Interviewer: The target is an HD/PDEase domain-containing protein from candidate-phyla bacteria: MVDKIEEHCYNEKPLILHSLRVGFKLMELKQEKDVVIAGFLHDLLEDTNCNPEEIEKEFGEKVARLVLACTFDENIKDYKERWRKLVFNIKQAGYDAIIIKLTDQIANLPYYMLISNKQKKQEVMWKHKFFIDECQNDLKELQIFKDYKEMVDENYGK

The starting design is an 86-residue minibinder: MISLREFFIKSRGNSDMSLDLILQVARFILRVYKRLAAGANASEADEEEDSKEDIAFLKFMKRVRESDDDDELEEILLEYLEEIEN

Folding the sequences together gives this model.
């Protein structure tokens, strides 16, 4: 477990730095405390041996629910189906989950330029575009979303 | 561009997130990673770890693992944030 986490940070993005950037961005956006906490914790269920019950005990039901909504179902093998299900889950959970995932996507975008594998790069591109298409009606008034969409279109809509 | 340390300082004045709550979150994350590190097998060093960020993260994890003091953990976190920004 730890060896896989350390390898992930070495080859892609620093896990703690990413989590901190998401949480701090939500603070900058003046989101309520439970949304901010969920942002800080949003990858914890995927990256560690943490379980939802620990989160609920420490931070309450709303935080646990939001983090769970942002967690992909590893039992789904097909990456497109997995992503579609995740996006469906965050849309069903509401704006609080959607804004967390937006800040996650924004924080992930710079690491996109570091991907050398062409197929993986296409997967990431598709995931960004799919999220934009599905969630834009909820996010269209936000300047950070407009900026994010423009950056995705500029780099991958050509 | 605002550094993460600078962003942290500005943000705790601009939100419902008190310093105590931010530290509670940080301590929870650190507790989970400390538990994860304690359960890991020391079996693999097959990748060269030459990036400044990778070295800083491993030092950070080691410092977190070795500390039981909340004030020290806060300082460890702030020093880590400063190190990885520049």
């Amino acid at each position: 477990m730890v060896d896989k986490i350390e390898e992930h940070c070495y080859n892609e993005k620093p896990l703690i730095l990413h989590s901190l950037r998401v949480g701090f961005k939500l603070m900058e956006l003046k989101q309520e405390k439970d949304v901010v906490i969920a942002g800080f914790l949003h990858d914890l269920l995927e990256d560690t041996n943490c379980n939802p019950e620990e989160i609920e005990k420490e931070f309450g039901e709303k935080v646990a629910r939001l983090v769970l909504a942002c967690t992909f179902d590893e039992n789904i093998k097909d990456y497109k189906e997995r992503w579609r299900k995740l996006v469906f889950n965050i849309k069903q959970a509401g704006y609080d989950a959607i804004i967390i995932k937006l800040t996650d996507q924004i924080a992930n975008l710079p690491y996109y330029m570091l991907i050398s594998n062409k197929q993986k790069k296409q997967e990431v591109m598709w995931k960004h575009k799919f999220f934009i298409d599905e969630c834009q009606n909820d996010l269209k008034e936000l300047q950070i979303f407009k900026d994010y969409k423009e950056m995705v279109d500029e780099n991958y809509g050509k | 561009m605002i550094s993460l340390r600078e962003f942290f300082i500005k943000s705790r004045g601009n939100s419902d997130m008190s310093l105590d709550l931010i530290l509670q979150v940080a301590r929870f994350i650190l507790r989970v990673y400390k538990r994860l590190a304690a359960g890991a097998n020391a079996s693999e060093a097959d990748e060269e770890e030459d990036s400044k960020e990778d070295i800083a993260f491993l030092k950070f994890m080691k410092r977190v693992r070795e500390s039981d003091d909340d004030d020290e953990l806060e300082e460890i976190l702030l020093e880590y944030l400063e190190e990885i920004e520049n």

Where do they meet?

Designer: Binder helix 2 lies along a hydrophobic patch that includes target Ile37, Phe40, Leu41, Leu44 and Phe59, with Glu54 and Glu58 at its edge. Helices 1, 3 and 4 cover a neighbouring stretch, from target Ile16 to Glu28. All structures and binding outcomes here are computed, not measured.

Interviewer: The first step mutates the binder with V25I, R35H and L77I. What happens?

Designer: The modelled interaction gets much weaker, with no reliable pose. Val25 normally sits against target Ile37, Phe40 and Phe59, where isoleucine may be too large. Histidine probably cannot replace Arg35's salt bridge to target Glu54. Leu77 only grazes the target.

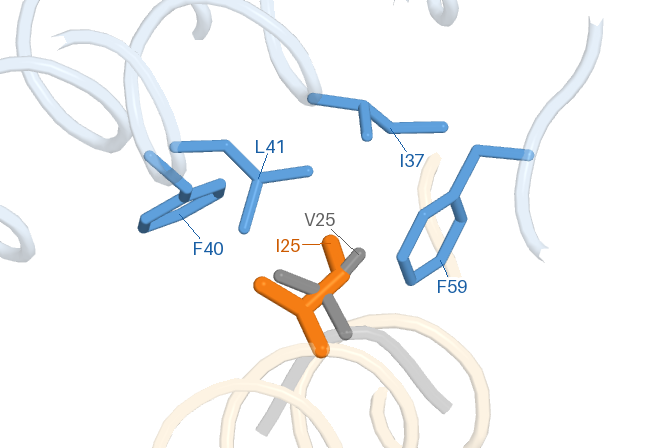
V25I beside target Ile37, Phe40, Leu41 and Phe59, with the old side chain gray, the new one orange and target residues blue. Each close-up shows one of several predicted models, with close polar atoms joined by dashes; the discussion ignores those that don't recur across predictions.

Interviewer: What about F8A, L21G and I29F?

Designer: They weaken the modelled interaction. Ala8 loses target Phe24, and Gly21 loses target Lys33 and Ile37. Phe29 reaches beyond target Leu41 to Ser19, Phe40 and Leu44, but the binder shifts and Leu4 leaves target Leu17 and Arg21. The added bulk apparently fails to make up for the lost packing.

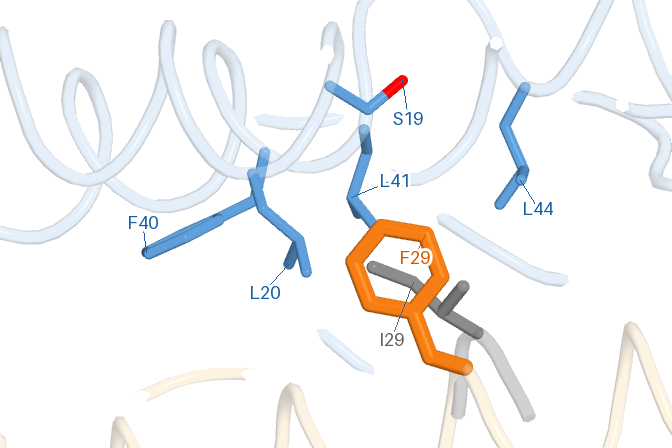
I29F among target Ser19, Phe40, Leu41 and Leu44.

Interviewer: And Q24S, V32I and D54E?

Designer: The modelled interaction is about unchanged, so we keep the starting design. Ser24 gives up Gln24's hydrogen bond to target Glu58, Ile32 retains Val32's partners, and binder position 54 stays out of contact. The pose moves, with gains and losses that may cancel.

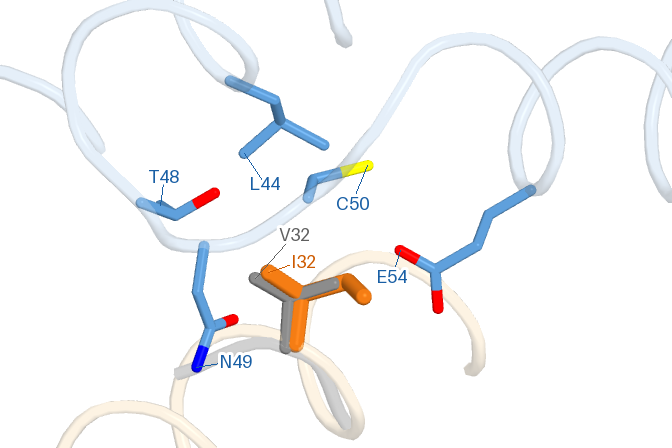
V32I beside target Leu44, Thr48 and Cys50.

Interviewer: How do F28Y and L58Y fare?

Designer: The modelled interaction is far weaker, and no pose can be trusted. Binder Phe28 nestles among target Leu41, Leu44, Cys50, Ile55 and Phe59, a greasy pocket likely to suit a hydroxyl poorly. Binder Leu58 has no lasting target contact, though its mutation could affect the fold.

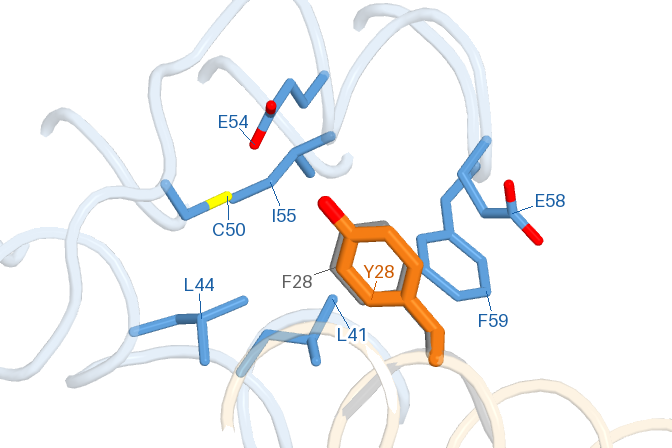
F28Y surrounded by target Leu41, Leu44, Cys50, Ile55 and Phe59.

Interviewer: Next come F7Y, L36S and E49P.

Designer: They leave the modelled interaction much as it is and are not kept. Tyr7 holds target Lys25 and Glu28 but loses Phe24. Ser36 still touches target Thr48 and adds hydrogen bonds to Asn49, so this edge seems to accept a small polar residue. Binder position 49 remains off the interface.

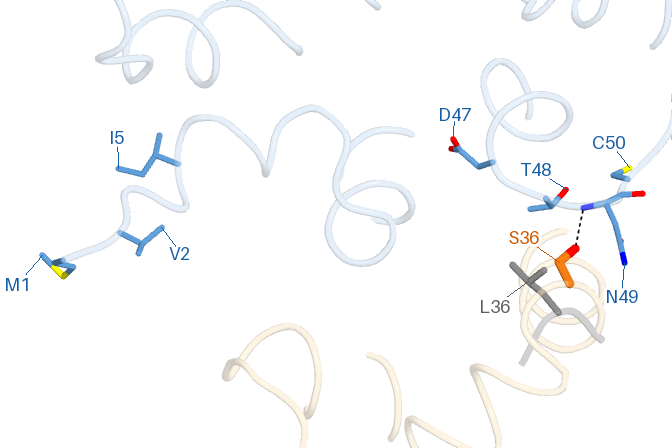
L36S near target Asp47, Thr48 and Asn49.

Interviewer: What if F28Y comes with D54S and F57L?

Designer: Again the modelled interaction weakens sharply, without a dependable pose. Binder Asp54 has no regular partner, while leucine shrinks Phe57, which rests on target Ile16. Tyr28 is common to this step and the earlier one, adding to the suspicion against it.

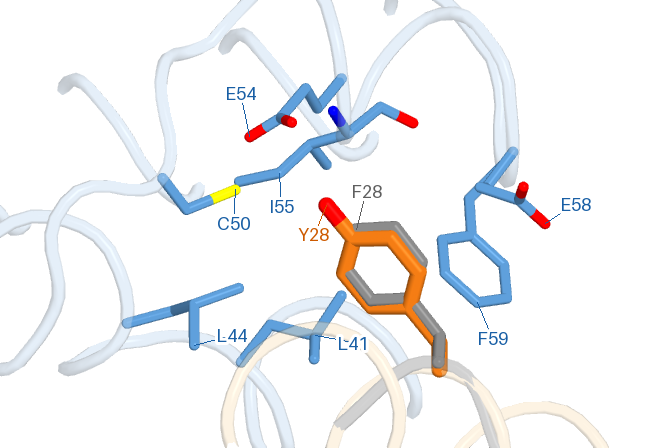
F28Y with target Leu44, Glu54, Ile55, Glu58 and Phe59.

Interviewer: And V25M with D54R?

Designer: The modelled interaction gets weaker, and the pose is uncertain. Like isoleucine, methionine is larger than Val25, so space against target Ile37, Phe40 and Phe59 may be tight. The charge reversal at binder position 54 could also contribute.

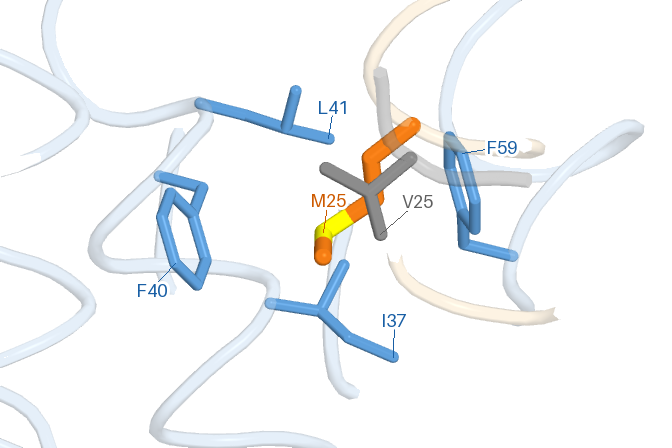
V25M facing target Ile37, Phe40, Leu41 and Phe59.

Interviewer: What do Y33L and F60Y do?

Designer: They make the modelled interaction much weaker, leaving no credible pose. Binder Tyr33 spans target Ile16, Leu44 and Thr48, a reach leucine probably lacks. F60Y adds a polar group to a ring lying against that same hydrophobic Ile16. Either could matter.

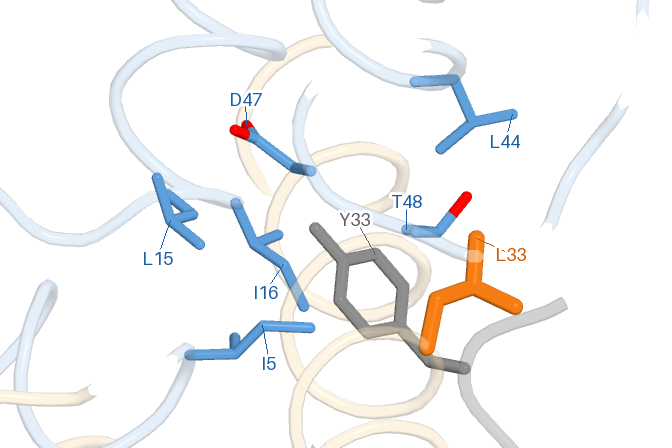
Y33L, with the variant laid onto the earlier design's pose, near target Ile16, Leu44 and Thr48.

Interviewer: How about I29V, L30M and D70F?

Designer: The modelled interaction gets stronger, and this becomes the working design. Val29 only brushes target Leu41, which binder Val25 now contacts. Binder Asp16 gains a hydrogen bond to the backbone of target Lys33, while Leu21 leaves target Ile37. Trimming position 29 may let helix 2 settle, but Met30 and Phe70, both without steady target contacts, could help indirectly.

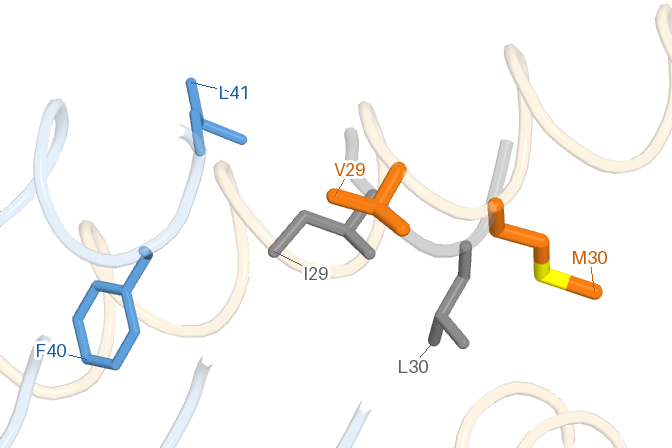
I29V and L30M with target Phe40 and Leu41.

Interviewer: From there, R5L, Y33I and Y80F?

Designer: The modelled interaction becomes far weaker. Ile33 loses Tyr33's contact with target Thr48, again suggesting that the ring matters. Phe80 grazes target Leu20 instead of Ile16. Position 5 has no steady contact either way, yet neighbouring Leu4 comes off target Leu17 and Leu20.

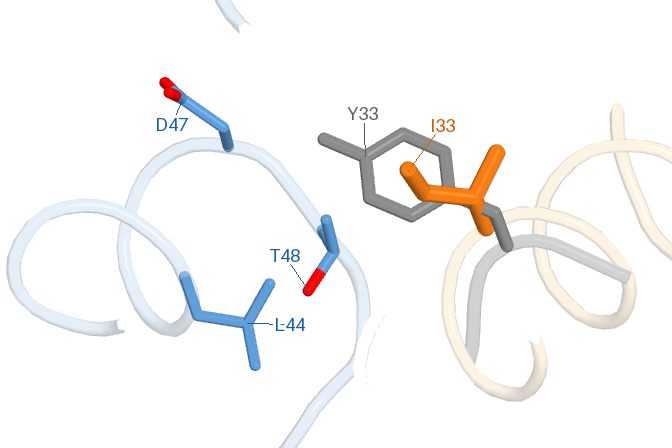
Y33I near target Leu44, Asp47 and Thr48.

Interviewer: And L4F with I84M?

Designer: A large drop in the modelled interaction follows. Binder Leu4 fits among target Leu17, Leu20, Arg21 and Phe24, whereas Phe4 keeps only Phe24. Met84 loses Ile84's hold on target Leu17, and the pose shifts. The rigid ring may be too bulky for leucine's niche.

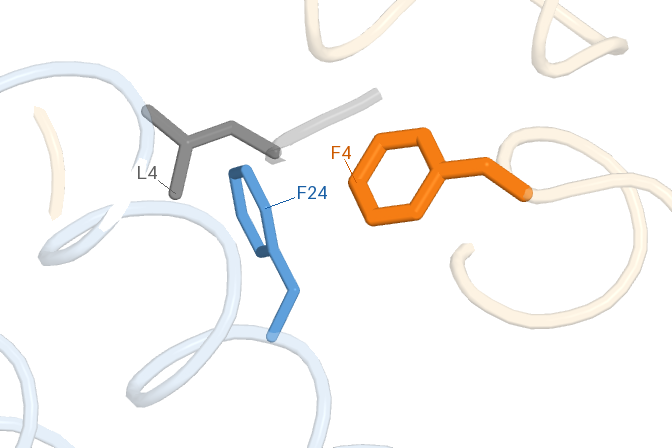
L4F beside target Phe24, with the old binder laid onto the new pose.

Interviewer: What comes of L21Q and Y80F?

Designer: They strengthen the modelled interaction, and both join the working design. Gln21 touches target Lys33 more lightly than leucine does, and Phe80 skims target Ile16 and Leu20. Elsewhere, binder Asn14 gains a hydrogen bond to the backbone of target Glu28 and Ile84 reaches target Ile16, though Asp16's hydrogen bond goes. A polar residue near lysine and a plain ring near hydrophobic residues make chemical sense, but neither can be credited alone.

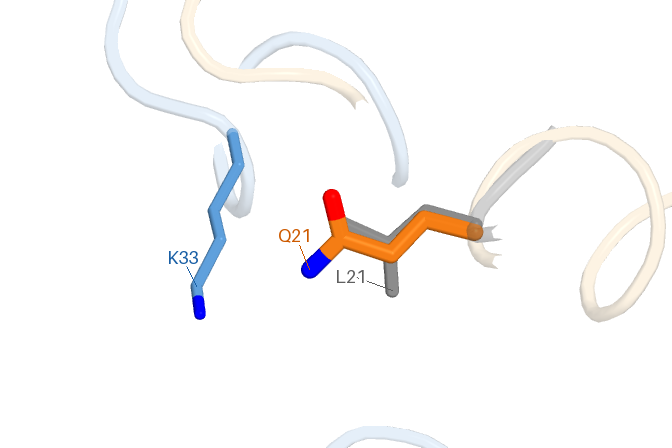
L21Q next to target Lys33.

Interviewer: Now L4F with V32H?

Designer: The modelled interaction is much weaker, with no settled pose. Phe4 may again crowd the niche by target Leu17 and Leu20. Binder Val32 lies against target Thr48 and Cys50, where isoleucine seems tolerated but a polar ring may fit badly.

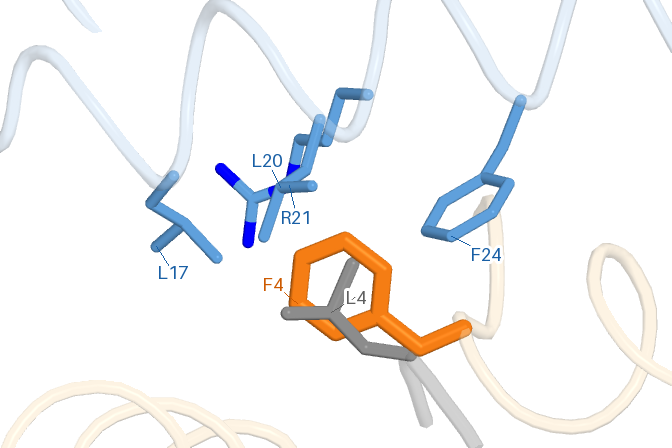
L4F among target Leu17, Leu20, Arg21 and Phe24.

Interviewer: What about R5L, L36K and A40E?

Designer: Together they greatly weaken the modelled interaction. Lys36 keeps target Thr48 and adds a hydrogen bond to the backbone of Asp47, while positions 5 and 40 stay out of contact. However, binder Leu4 and Phe7 both lose target Phe24. Helix 1 loosens in both R5L steps, so Arg5 may support it indirectly.

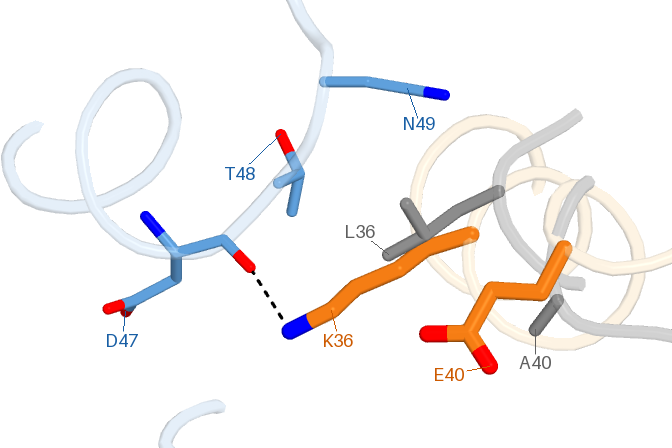
L36K and A40E near target Asp47, Thr48 and Asn49.

Interviewer: And L4F and V32H with E74L added?

Designer: The modelled interaction is again far weaker than the working design's, and the pose is unreliable. Binder Glu74 has no steady target contact, and replacing it does not offset the likely poor fit at positions 4 and 32.

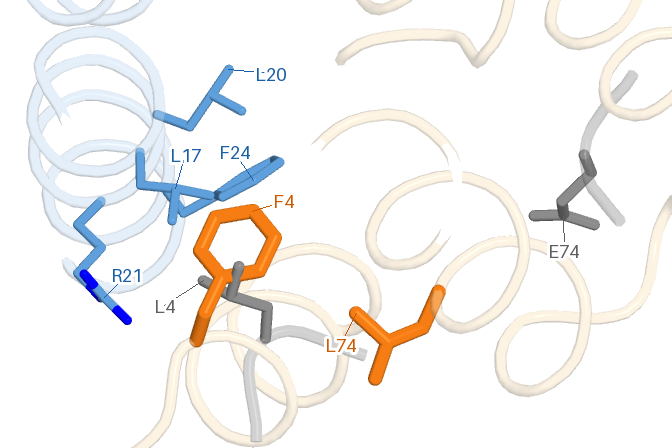
L4F and E74L with target Leu17, Leu20, Arg21 and Phe24.

Interviewer: How do I2S, F28N and F80I turn out?

Designer: The modelled interaction falls steeply, with no convincing pose. Binder Ile2 and Phe80 touch the target only lightly, so the likelier cause is Asn28. Small and polar, it would poorly fill the pocket lined by target Leu44, Ile55 and Phe59.

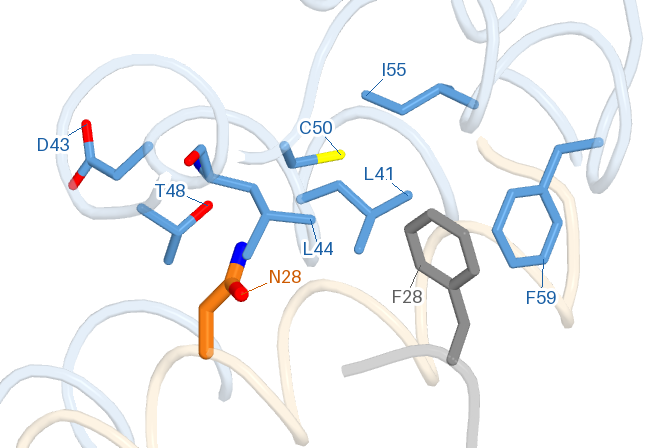
F28N, with the variant laid onto the earlier design's pose, near target Leu44, Cys50, Ile55 and Phe59.

Interviewer: And Q24E, R35Y and E53H?

Designer: They leave the modelled interaction much weaker and the pose in doubt. Binder Gln24 hydrogen-bonds to target Glu58, which would probably repel glutamate, although neutral serine seems tolerated. Tyrosine cannot reproduce Arg35's salt bridge to target Glu54. E53H also alters a residue resting on target Pro14 and Ile16.

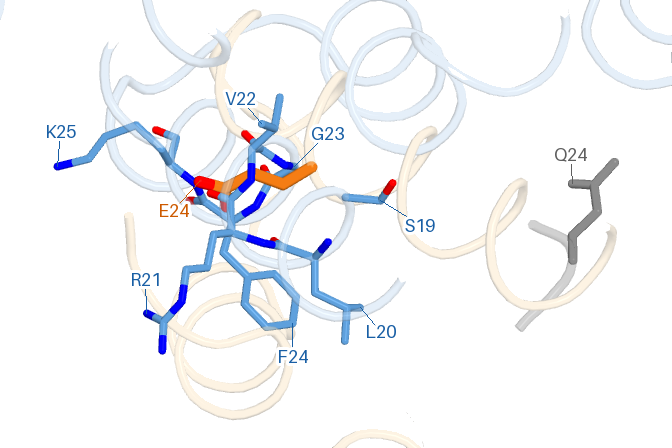
Q24E, with the variant laid onto the earlier design's pose, shown with target Leu20, Arg21, Phe24 and Lys25.

Interviewer: Which design comes out best?

Designer: The one carrying L21Q, I29V, L30M, D70F and Y80F. Its modelled interaction is far stronger than the start's, and its interface is predicted with confidence: MISLREFFIKSRGNSDMSLDQILQVARFVMRVYKRLAAGANASEADEEEDSKEDIAFLKFMKRVRESDDFDELEEILLEFLEEIEN

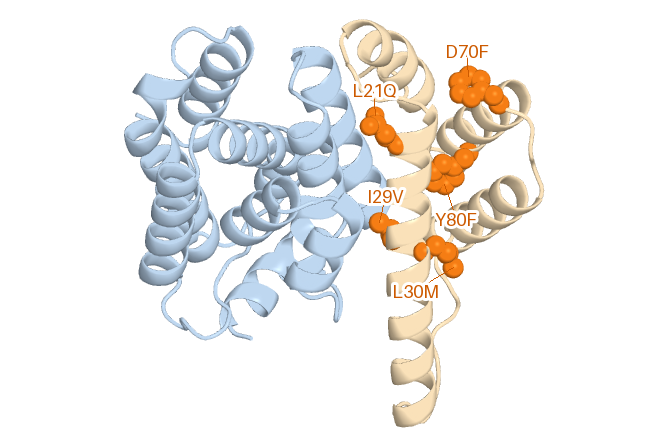
The final complex, with the target pale blue, the binder pale orange and side chains that differ from the start as orange spheres.

Interviewer: So what does this target want from a binder?

Designer: The predictions favor a closely fitted hydrophobic core. On helix 2, that means Phe28 in the pocket by target Leu44, Ile55 and Phe59, compact Val25 against Ile37 and Phe40, and Val32 and Tyr33 at Thr48. On the neighbouring patch, binder Leu4, Phe7, Phe8, Leu81 and Ile84 cover target Leu17, Leu20 and Phe24.

Around the rim, they favor complementary charges: binder Arg31 and Arg35 face target Glu58 and Glu54, Lys10 faces Glu28, and Glu85 faces Arg21. The predicted gains come with a smaller residue at binder position 29, a polar one at 21 and phenylalanine at 80, alongside mutations outside the interface.

They disfavor extra bulk at binder positions 4 and 25, polar groups at 28, histidine at 32, acid at 24, and losing Tyr33, Arg35 or Arg5. Since every step combines mutations, each of these preferences remains an inference.